The target is a helix-turn-helix domain protein from Rhodobacterales: MPVNPDFTPRLMKATAAAHYLGISPSKLRALALPVRRAGGNLLYERADLDAWADALPYDGPQEGTDDCNAADTAWNVS

The starting antibody Fv, with its heavy chain (HC) and light chain (LC) each numbered sequentially: VH: EVQLVQSGAEVKKPGASVKVSCKASGYIVLVYAMHWVRQAPGQGLEWIGYIIPLFGYKTYRRKFQGRVTMTADTSTSTVYMELSSLRSEDTAVYYCARNGDETPDLAYWGQGTLVTVSS VL: DVQVTQSPSSLSASVGDRVTITCRSSQSPDDDDDDGYLSWYLHKPGKAPQLLIYEESNRASGVPDRFSGSGSGTDFTLTISSLQPEDFATYYCQQAELPLFTFGQGTKVEIK

Predicted complex (target, then binder):
């Protein structure tokens, strides 16, 4: 069994948080996500990063979303 | 294309409240911060605060704390800013603004809403 | 909390001049936080503000090469290397340190 399969910290500085999401530091700052302060450090909660990522739609056709869960998005306005 | 369309001009008396709307299109309102900025006549730009609809997270510049409330209705892709206890110095054009797609700055702006407070 | 002061408040210049605008934070971040950043905006009457420079020195998309930003810590500079007729406007810096964002008071650039 793996002993330490996951090294992801619960709290991350900006560089680690951007890396965790797979986005640039500039884009992370643009999101203005909630931060916590521990002394001189501004830290992102992994749970908040995950919630942000989970709210992103999958790319591609959401075919036949007649009664599916896509009703809340404004993505189709164009 | 990202578009931010704001509600029309308002005239209010001192002591009243005003609620300005910002209808967003062309992106997922839920996951982006929406900022509010105002400019009083003859003055510079003044940041008021922002809301992240996903979290209901809000932060306001200290001078507005207690007078401003930001809310979002994700079903209509609309963000609101309400300013209460209005004074004549609150007369300004109010803008909603969103960050750039890949940049941390305010790249997308609404057309502005003039709020006039006069007795 | 943080005040951001631009200098000068206004200036007169001719087409082709080199223009320099400075921005200074009144409350230098004295902690280890390196997440602060500064942007520059152009604003013309009757129009929404337009981004010029983000994160101190990066030009926004479509912004001409004559605009450059520099600086760090509490002192930042916007330079227009050769002023053009369309550059007469009011310029603002904005400092961001999450969760707070603060505009400078603005610098009006007028034709001489």
């Amino acid at each position: 069994m793996p002993v330490n399969p996951d090294f992801t910290p619960r709290l991350m500085k900006a560089t680690a948080a951007a890396h965790y999401l797979g986005i640039s530091p500039s884009k992370l700052r643009a999101l203005a996500l909630p931060v916590r302060r521990a002394g001189g450090n501004l830290l992102y909660e992994r749970a908040d990063l995950d919630a942000w990522a989970d709210a992103l739609p999958y790319d591609g056709p959401q075919e036949g979303t007649d009664d599916c869960n896509a009703a809340d998005t404004a993505w189709n306005v164009s | 294309e990202v578009q931010l369309v704001q509600s029309g001009a308002e005239v209010k008396k001192p002591g009243a409240s005003v609620k300005v709307s910002c209808k967003a299109s062309g992106y997922i309102v839920l996951v982006y911060a929406m900022h509010w900025v105002r400019q009083a006549p003859g003055q510079g730009l003044e940041w008021i605060g922002y809301i992240i609809p996903l979290f209901g997270y809000k932060t306001y510049r200290r001078k507005f704390q207690g007078r401003v409330t930001m809310t979002a209705d994700t079903s209509t892709s609309t963000v609101y800013m309400e300013l209460s206890s209005l004074r004549s110095e609150d007369t300004a054009v109010y803008y909603c603004a969103r960050n750039g797609d890949e940049t941390p700055d305010l790249a997308y702006w609404g057309q502005g809403t003039l709020v006039t407070v006069s007795s | 909390d943080v005040q951001v002061t631009q200098s000068p408040s206004s200036l007169s210049a001719s087409v082709g001049d080199r223009v320099t605008i400075t921005c200074r934070s009144s409350q230098s971040p004295d902690d280890d936080d390196d997440d602060g950043y500064l942007s520059w905006y152009l604003h013309k009457p009757g129009k929404a503000p337009q981004l010029l420079i983000y994160e101190e020195s990066n030009r926004a998309s479509g912004v001409p090469d004559r605009f450059s930003g520099s600086g760090s810590g509490t002192d930042f500079t916007l330079t227009i290397s050769s002023l053009q007729p369309e550059d007469f406007a009011t310029y603002y810096c904005q400092q961001a340190e999450l969760p707070l964002f603060t505009f400078g008071q603005g610098t009006k650039v007028e034709i001489k």

All structures and binding outcomes here are computed predictions, not laboratory measurements.

After HC V31T, HC T103S and LC L98D, the binder is predicted to show a large loss in affinity relative to the starting design, our initial reference. In that design, HC Val31 rests against target Trp52 and Ala55, and LC Leu98 against target Ala32 and Val35. Polar replacements plausibly suit these nonpolar patches poorly, but the mutant cannot be placed reliably on the target.

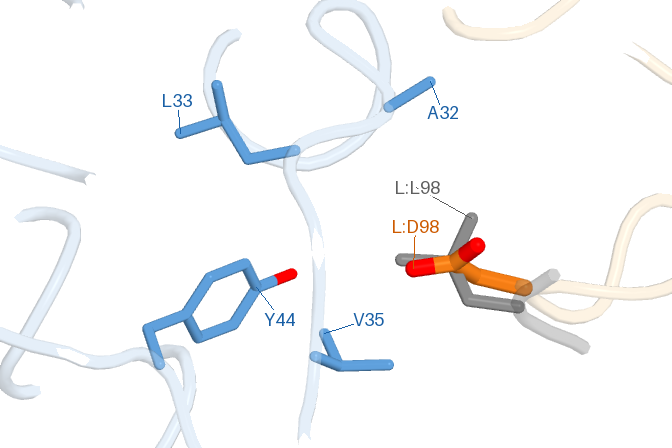
LC L98D near target Ala32 and Val35, with the old side chain gray, the new one orange and target residues blue. Here and below, any dashes link polar atoms that lie close in one sampled model; some don't hold up in repeat predictions, and the text doesn't count them.

Under HC Y57T, HC P104G and LC E55R, predicted affinity goes down. The smaller HC residues give up packing against target Pro34 and Arg29, although LC Arg55 keeps a hydrogen bond to target Ser26. The binder shifts, and HC Glu102 loses its salt bridge to target Lys27.

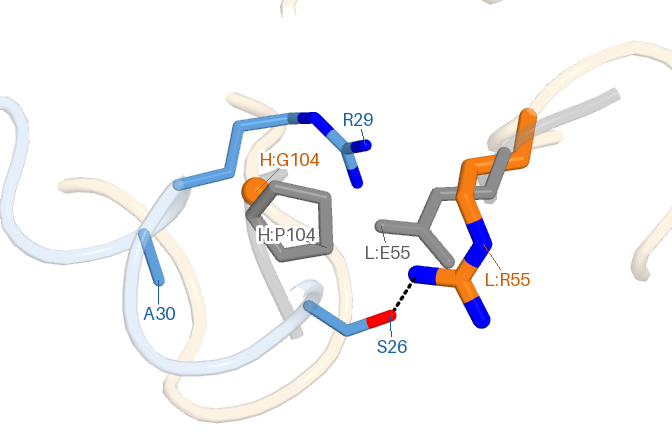
HC P104G and LC E55R with target Ser26, Arg29 and Ala30.

What HC N99L and LC L98D do to modelled binding is weaken it. HC Leu99 still packs against target Ala30, but LC Asp98 only grazes the surface that leucine covered, and HC Tyr50 loses its hydrogen bond to the backbone of target Ala32. A charge on a nonpolar patch is the likelier problem.

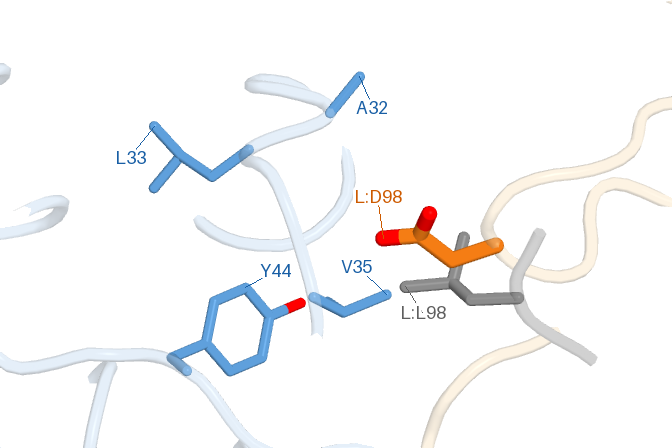
LC L98D beside target Ala32, Val35 and Tyr44.

With HC N99D, LC D33E and LC Y54R, predicted binding suffers greatly. Of the original residues, only HC Asn99 has a firm contact, with target Ala30. A charge there may be costly, but no dependable structure emerges to explain the loss.

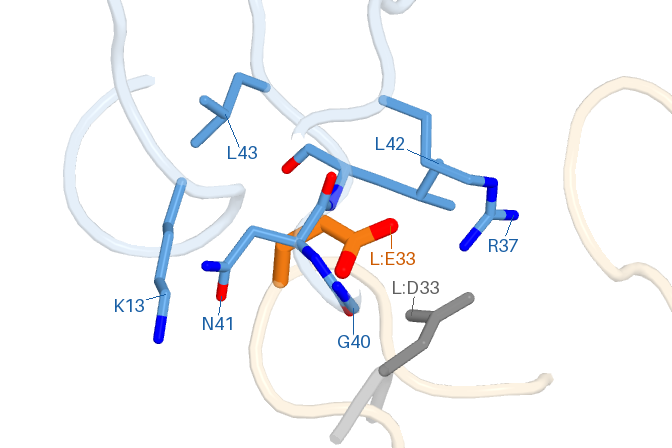
LC D33E, overlaid on the reference pose, near target Lys13, Gly40 and Leu42.

Per the model, combining HC D101K and LC D33F probably lowers affinity sharply. HC Asp101 lies at the edge of target Lys27, so a lysine could introduce repulsion, while LC Asp33 only brushes target Leu42. The mutant's placement is too uncertain to check this.

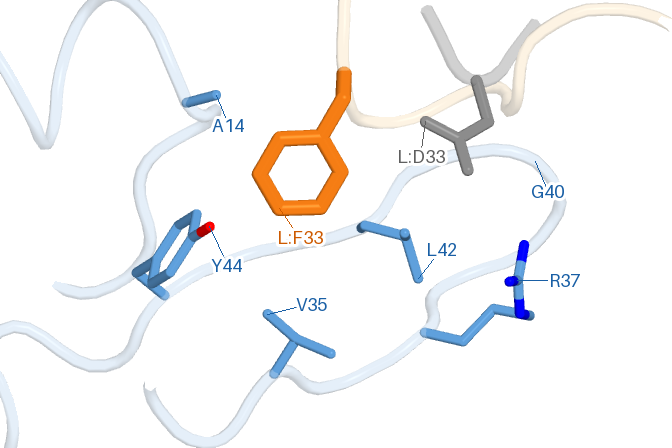
LC D33F, overlaid on the reference pose, near target Arg37, Gly40 and Leu42.

Judged against the reference, HC G26Y and HC T103L confer diminished predicted binding. HC position 26 makes no lasting contact either way. HC Thr103 skims target Ser26 and Ala30, and leucine skims only Ala30, a difference too small to explain the result.

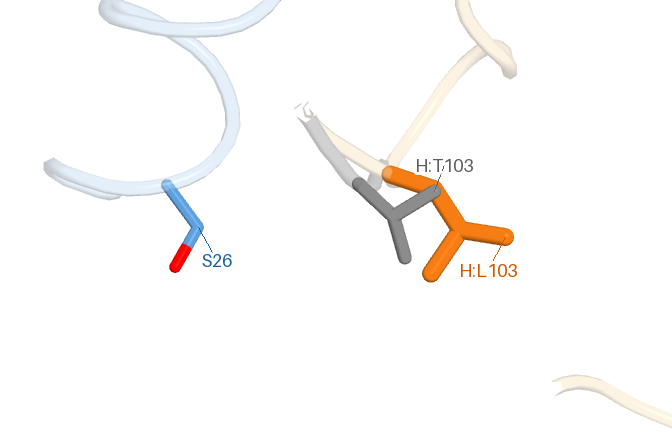
HC T103L beside target Ser26.

After HC Y50F, LC D32S and LC Y37L, the binder is expected to lose affinity. Phenylalanine lacks the hydroxyl that bonds HC Tyr50 to the backbone of target Ala32, and LC Leu37 lacks the ring that lay against target Arg29. Either could matter, though the new contacts are unresolved.

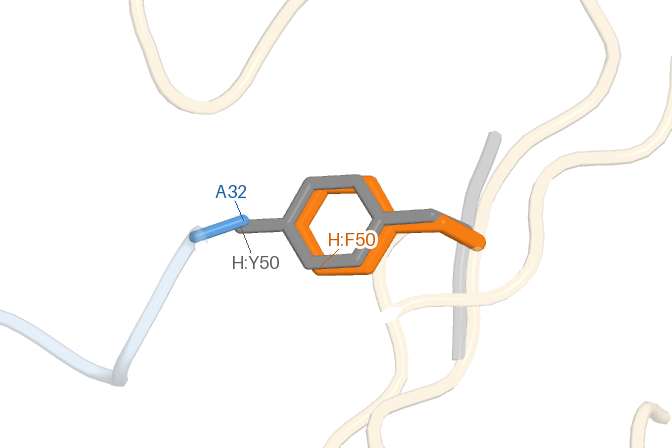
HC Y50F beside target Ala32.

Under HC V29F, HC I52L and LC P99Y, computed affinity goes up. LC Tyr99 hydrogen-bonds to target Arg37, where proline made no lasting contact. HC Leu52 keeps target Leu33 but releases Pro34, and HC position 29 stays off the interface. As the binder shifts, LC Asp35 and LC Leu98 both engage target Arg29. The tyrosine's reach may help, though its effect is not isolated. This mutant becomes the reference.

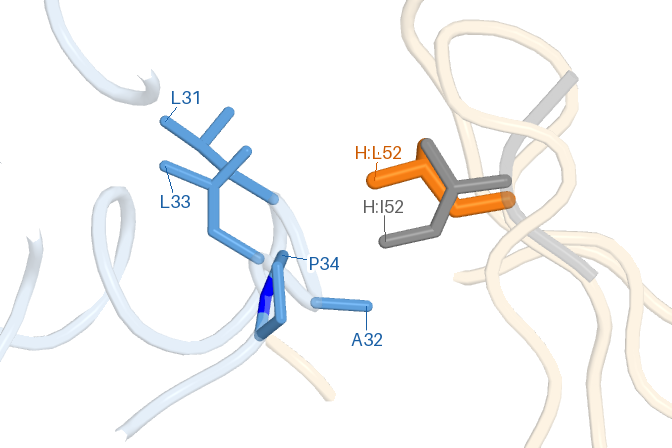
HC I52L with target Leu31, Ala32, Leu33 and Pro34.

What HC L52R and LC D30R do to predicted binding is weaken it severely. HC Arg52 still meets target Leu33, but nearby HC Phe55 loses its hold on target Leu33, Pro34 and Asp48. LC position 30 has no stable contact before or after, suggesting that the long, charged HC side chain disrupts a hydrophobic cluster.

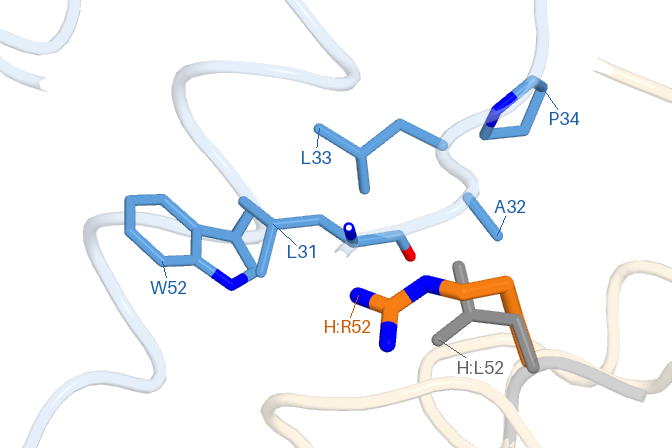
HC L52R near target Leu33, Pro34 and Trp52.

With HC G100S, HC T103S and LC E55L, modelled binding improves. LC Leu55 packs against target Ser26 in place of a hydrogen bond, perhaps avoiding the cost of burying a charge. Both serines touch the target as lightly as their predecessors. Elsewhere, backbone hydrogen bonds form between HC Asp101 and target Lys27 and between LC Tyr99 and target Val35, while HC Asn99 loses one to target Ala30. All three changes join the reference.

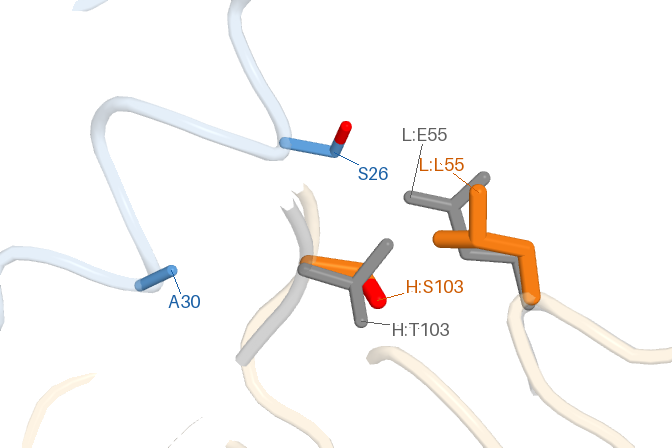
HC T103S and LC E55L with target Ser26 and Ala30.

Per the model, the set HC I28Y, HC F55Y and HC P104Q probably lowers affinity a great deal. Both tyrosines add hydrogen bonds to the target backbone, at Ala55 and Asp48 respectively, and the glutamine still meets target Arg29. However, the binder moves, breaking two hydrogen bonds to target Lys27 and the salt bridge from LC Asp34 to target Arg29. These losses apparently outweigh the local gains.

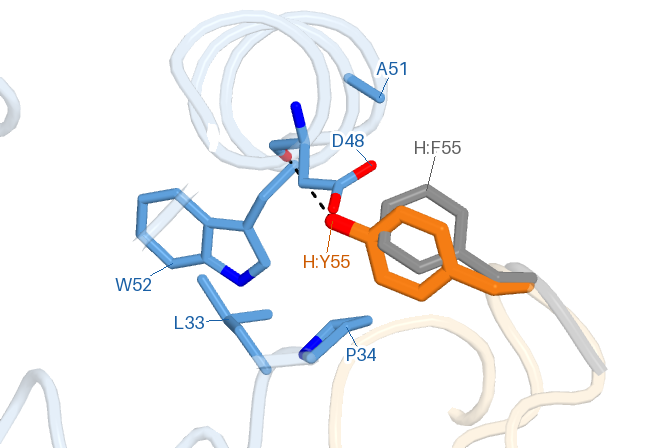
HC F55Y near target Pro34 and Asp48, with the reference overlaid on the mutant's pose.

Compared with the reference, HC L54R, LC D30R and LC Y99V confer weaker predicted binding. HC Arg54 trades leucine's contact with target Trp52 for Ala51 and Ala55, and LC Arg30 finds no steady partner. LC Val99, short and without a hydroxyl, loses the tyrosine's packing and hydrogen bond at target Val35. The binder also shifts, and the LC Asp34 salt bridge breaks.

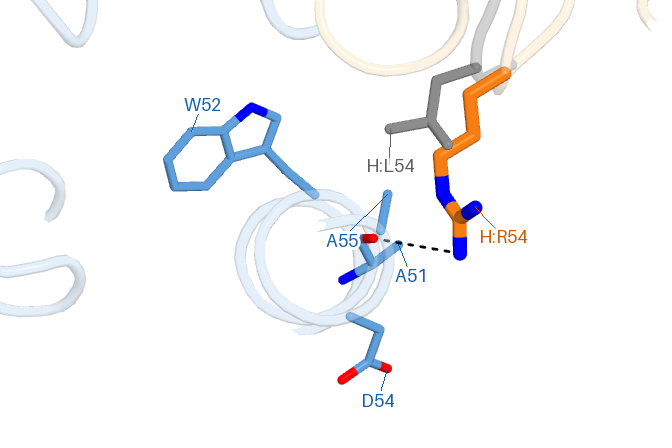
HC L54R with target Ala51, Trp52 and Ala55.

After HC Y32R and LC E97H, the binder shows a predicted gain in affinity. HC Arg32 packs against target Leu31, which tyrosine did not engage, and neighboring HC Val31 gains a backbone hydrogen bond to target Trp52 and contact with Leu56. LC His97 gives up a backbone hydrogen bond to target Arg29. The contacts point toward arginine's long, flexible side chain, but cannot separate the two changes. Both are carried forward.

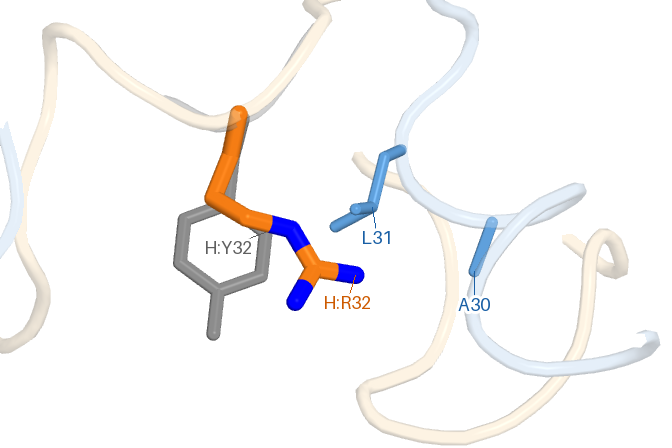
HC Y32R beside target Ala30 and Leu31.

Under HC A33S, LC L55E and LC A96F, modelled affinity falls. HC Ser33 gains a hydrogen bond to the backbone of target Leu31, and LC Glu55 restores one to target Ser26. Yet LC Phe96 replaces a backbone hydrogen bond to target Arg29 with packing, and LC Asp35 and LC Leu98 lose that arginine too. The ring may crowd its site.

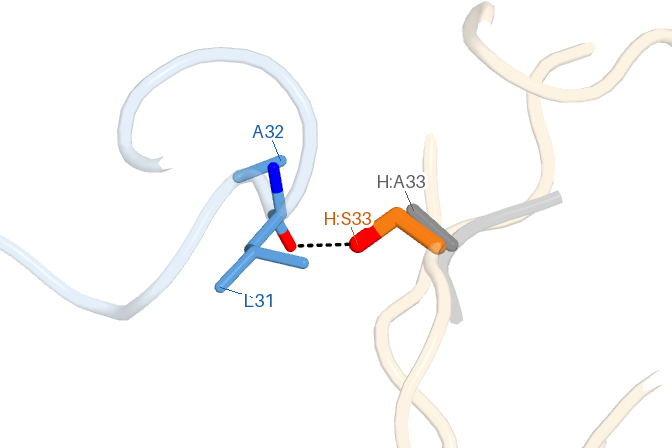
HC A33S beside target Leu31 and Ala32.

What HC A33S and HC N99L do to predicted binding is leave it about as is. HC Ser33, like alanine, only brushes the target, and HC Leu99 meets target Ala30 as asparagine did. This tolerance supports blaming LC L98D for the earlier loss alongside HC N99L. Neither change is kept.

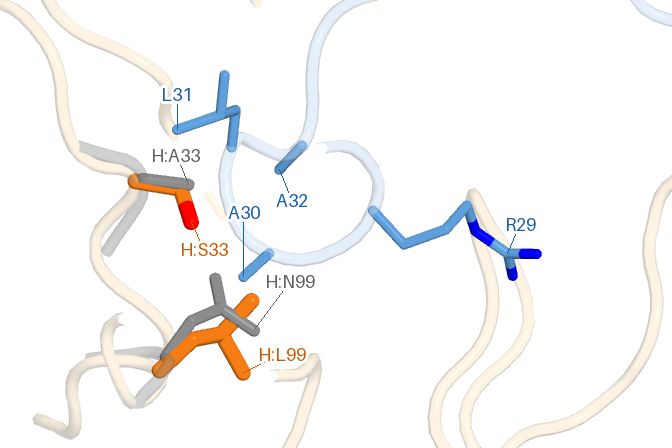
HC N99L and HC A33S near target Ala30 and Ala32.

With HC A33S, LC G36T and LC A96F, computed binding suffers. HC Ser33 bonds to the backbone of target Leu31, and LC position 36 stays out of contact. LC Phe96 again packs against target Arg29 while the backbone hydrogen bonds from LC positions 96 and 35 disappear, reinforcing the suspicion of crowding.

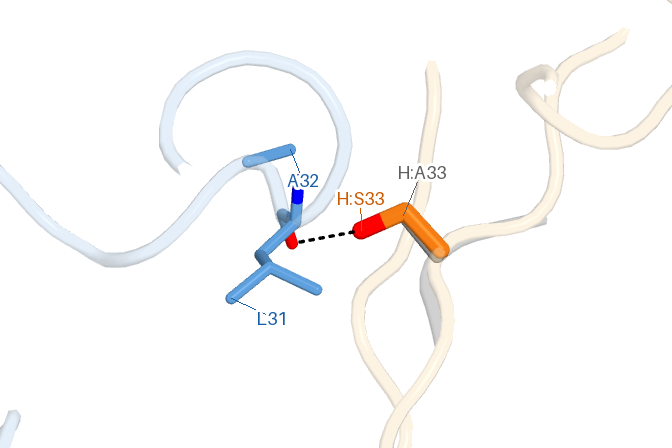
HC A33S with target Leu31 and Ala32.

Per the model, combining HC R32K, HC L52Y and LC D34P probably lowers affinity steeply. HC Lys32 scarcely reaches target Leu31, and LC Pro34 forfeits both the salt bridge to target Arg29 and packing against Leu42. The bulkier HC Tyr52 spreads across target Leu31 to Leu33, and LC Asp33 takes over the salt bridge, but these gains do not appear to compensate.

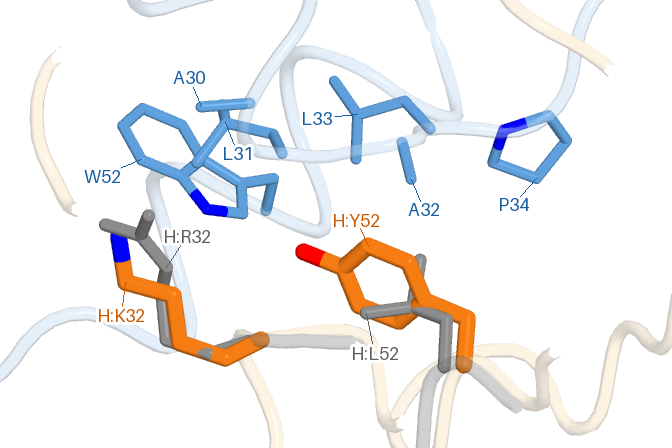
HC L52Y and HC R32K near target Leu31, Ala32 and Leu33.

The best design carries HC V29F, Y32R, I52L, G100S and T103S with LC E55L, E97H and P99Y, and is predicted to bind far better than the start: VH: EVQLVQSGAEVKKPGASVKVSCKASGYIFLVRAMHWVRQAPGQGLEWIGYILPLFGYKTYRRKFQGRVTMTADTSTSTVYMELSSLRSEDTAVYYCARNSDESPDLAYWGQGTLVTVSS VL: DVQVTQSPSSLSASVGDRVTITCRSSQSPDDDDDDGYLSWYLHKPGKAPQLLIYLESNRASGVPDRFSGSGSGTDFTLTISSLQPEDFATYYCQQAHLYLFTFGQGTKVEIK

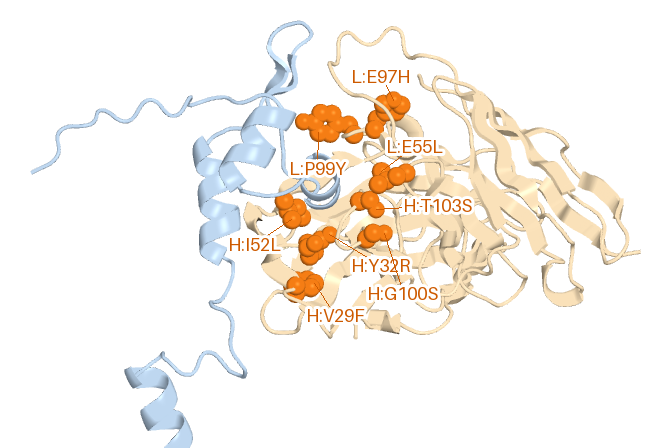
The final complex, with the target pale blue, the binder pale orange and side chains that differ from the start as orange spheres.

The predictions favor a binder that covers this target's nonpolar patches with hydrophobic side chains of matching size: HC Ile28 on target Pro57, HC Val31 and HC Leu54 on target Trp52, HC Leu52 on target Leu33, HC Phe55 and HC Tyr57 on target Pro34, and LC Leu98 on target Val35 and Leu42. They also favor a long arginine at HC 32, leucine at LC 55, and tyrosines at HC 50 and LC 99 that can bond to the target's backbone.

Acidic residues suit the target's positive charges, with HC Glu102 at target Lys27, LC Asp33 at target Lys13 and LC Asp34 at target Arg29. That arginine is further held by HC Pro104, LC Tyr37 and backbone hydrogen bonds from LC Asp35 and LC Ala96.

Since the changes came in groups, the cautions are inferences: avoid charge at LC 98, arginine at HC 52 or 54, bulky rings at HC 52 or LC 96, and new contacts that come at the expense of those around target Lys27 and Arg29.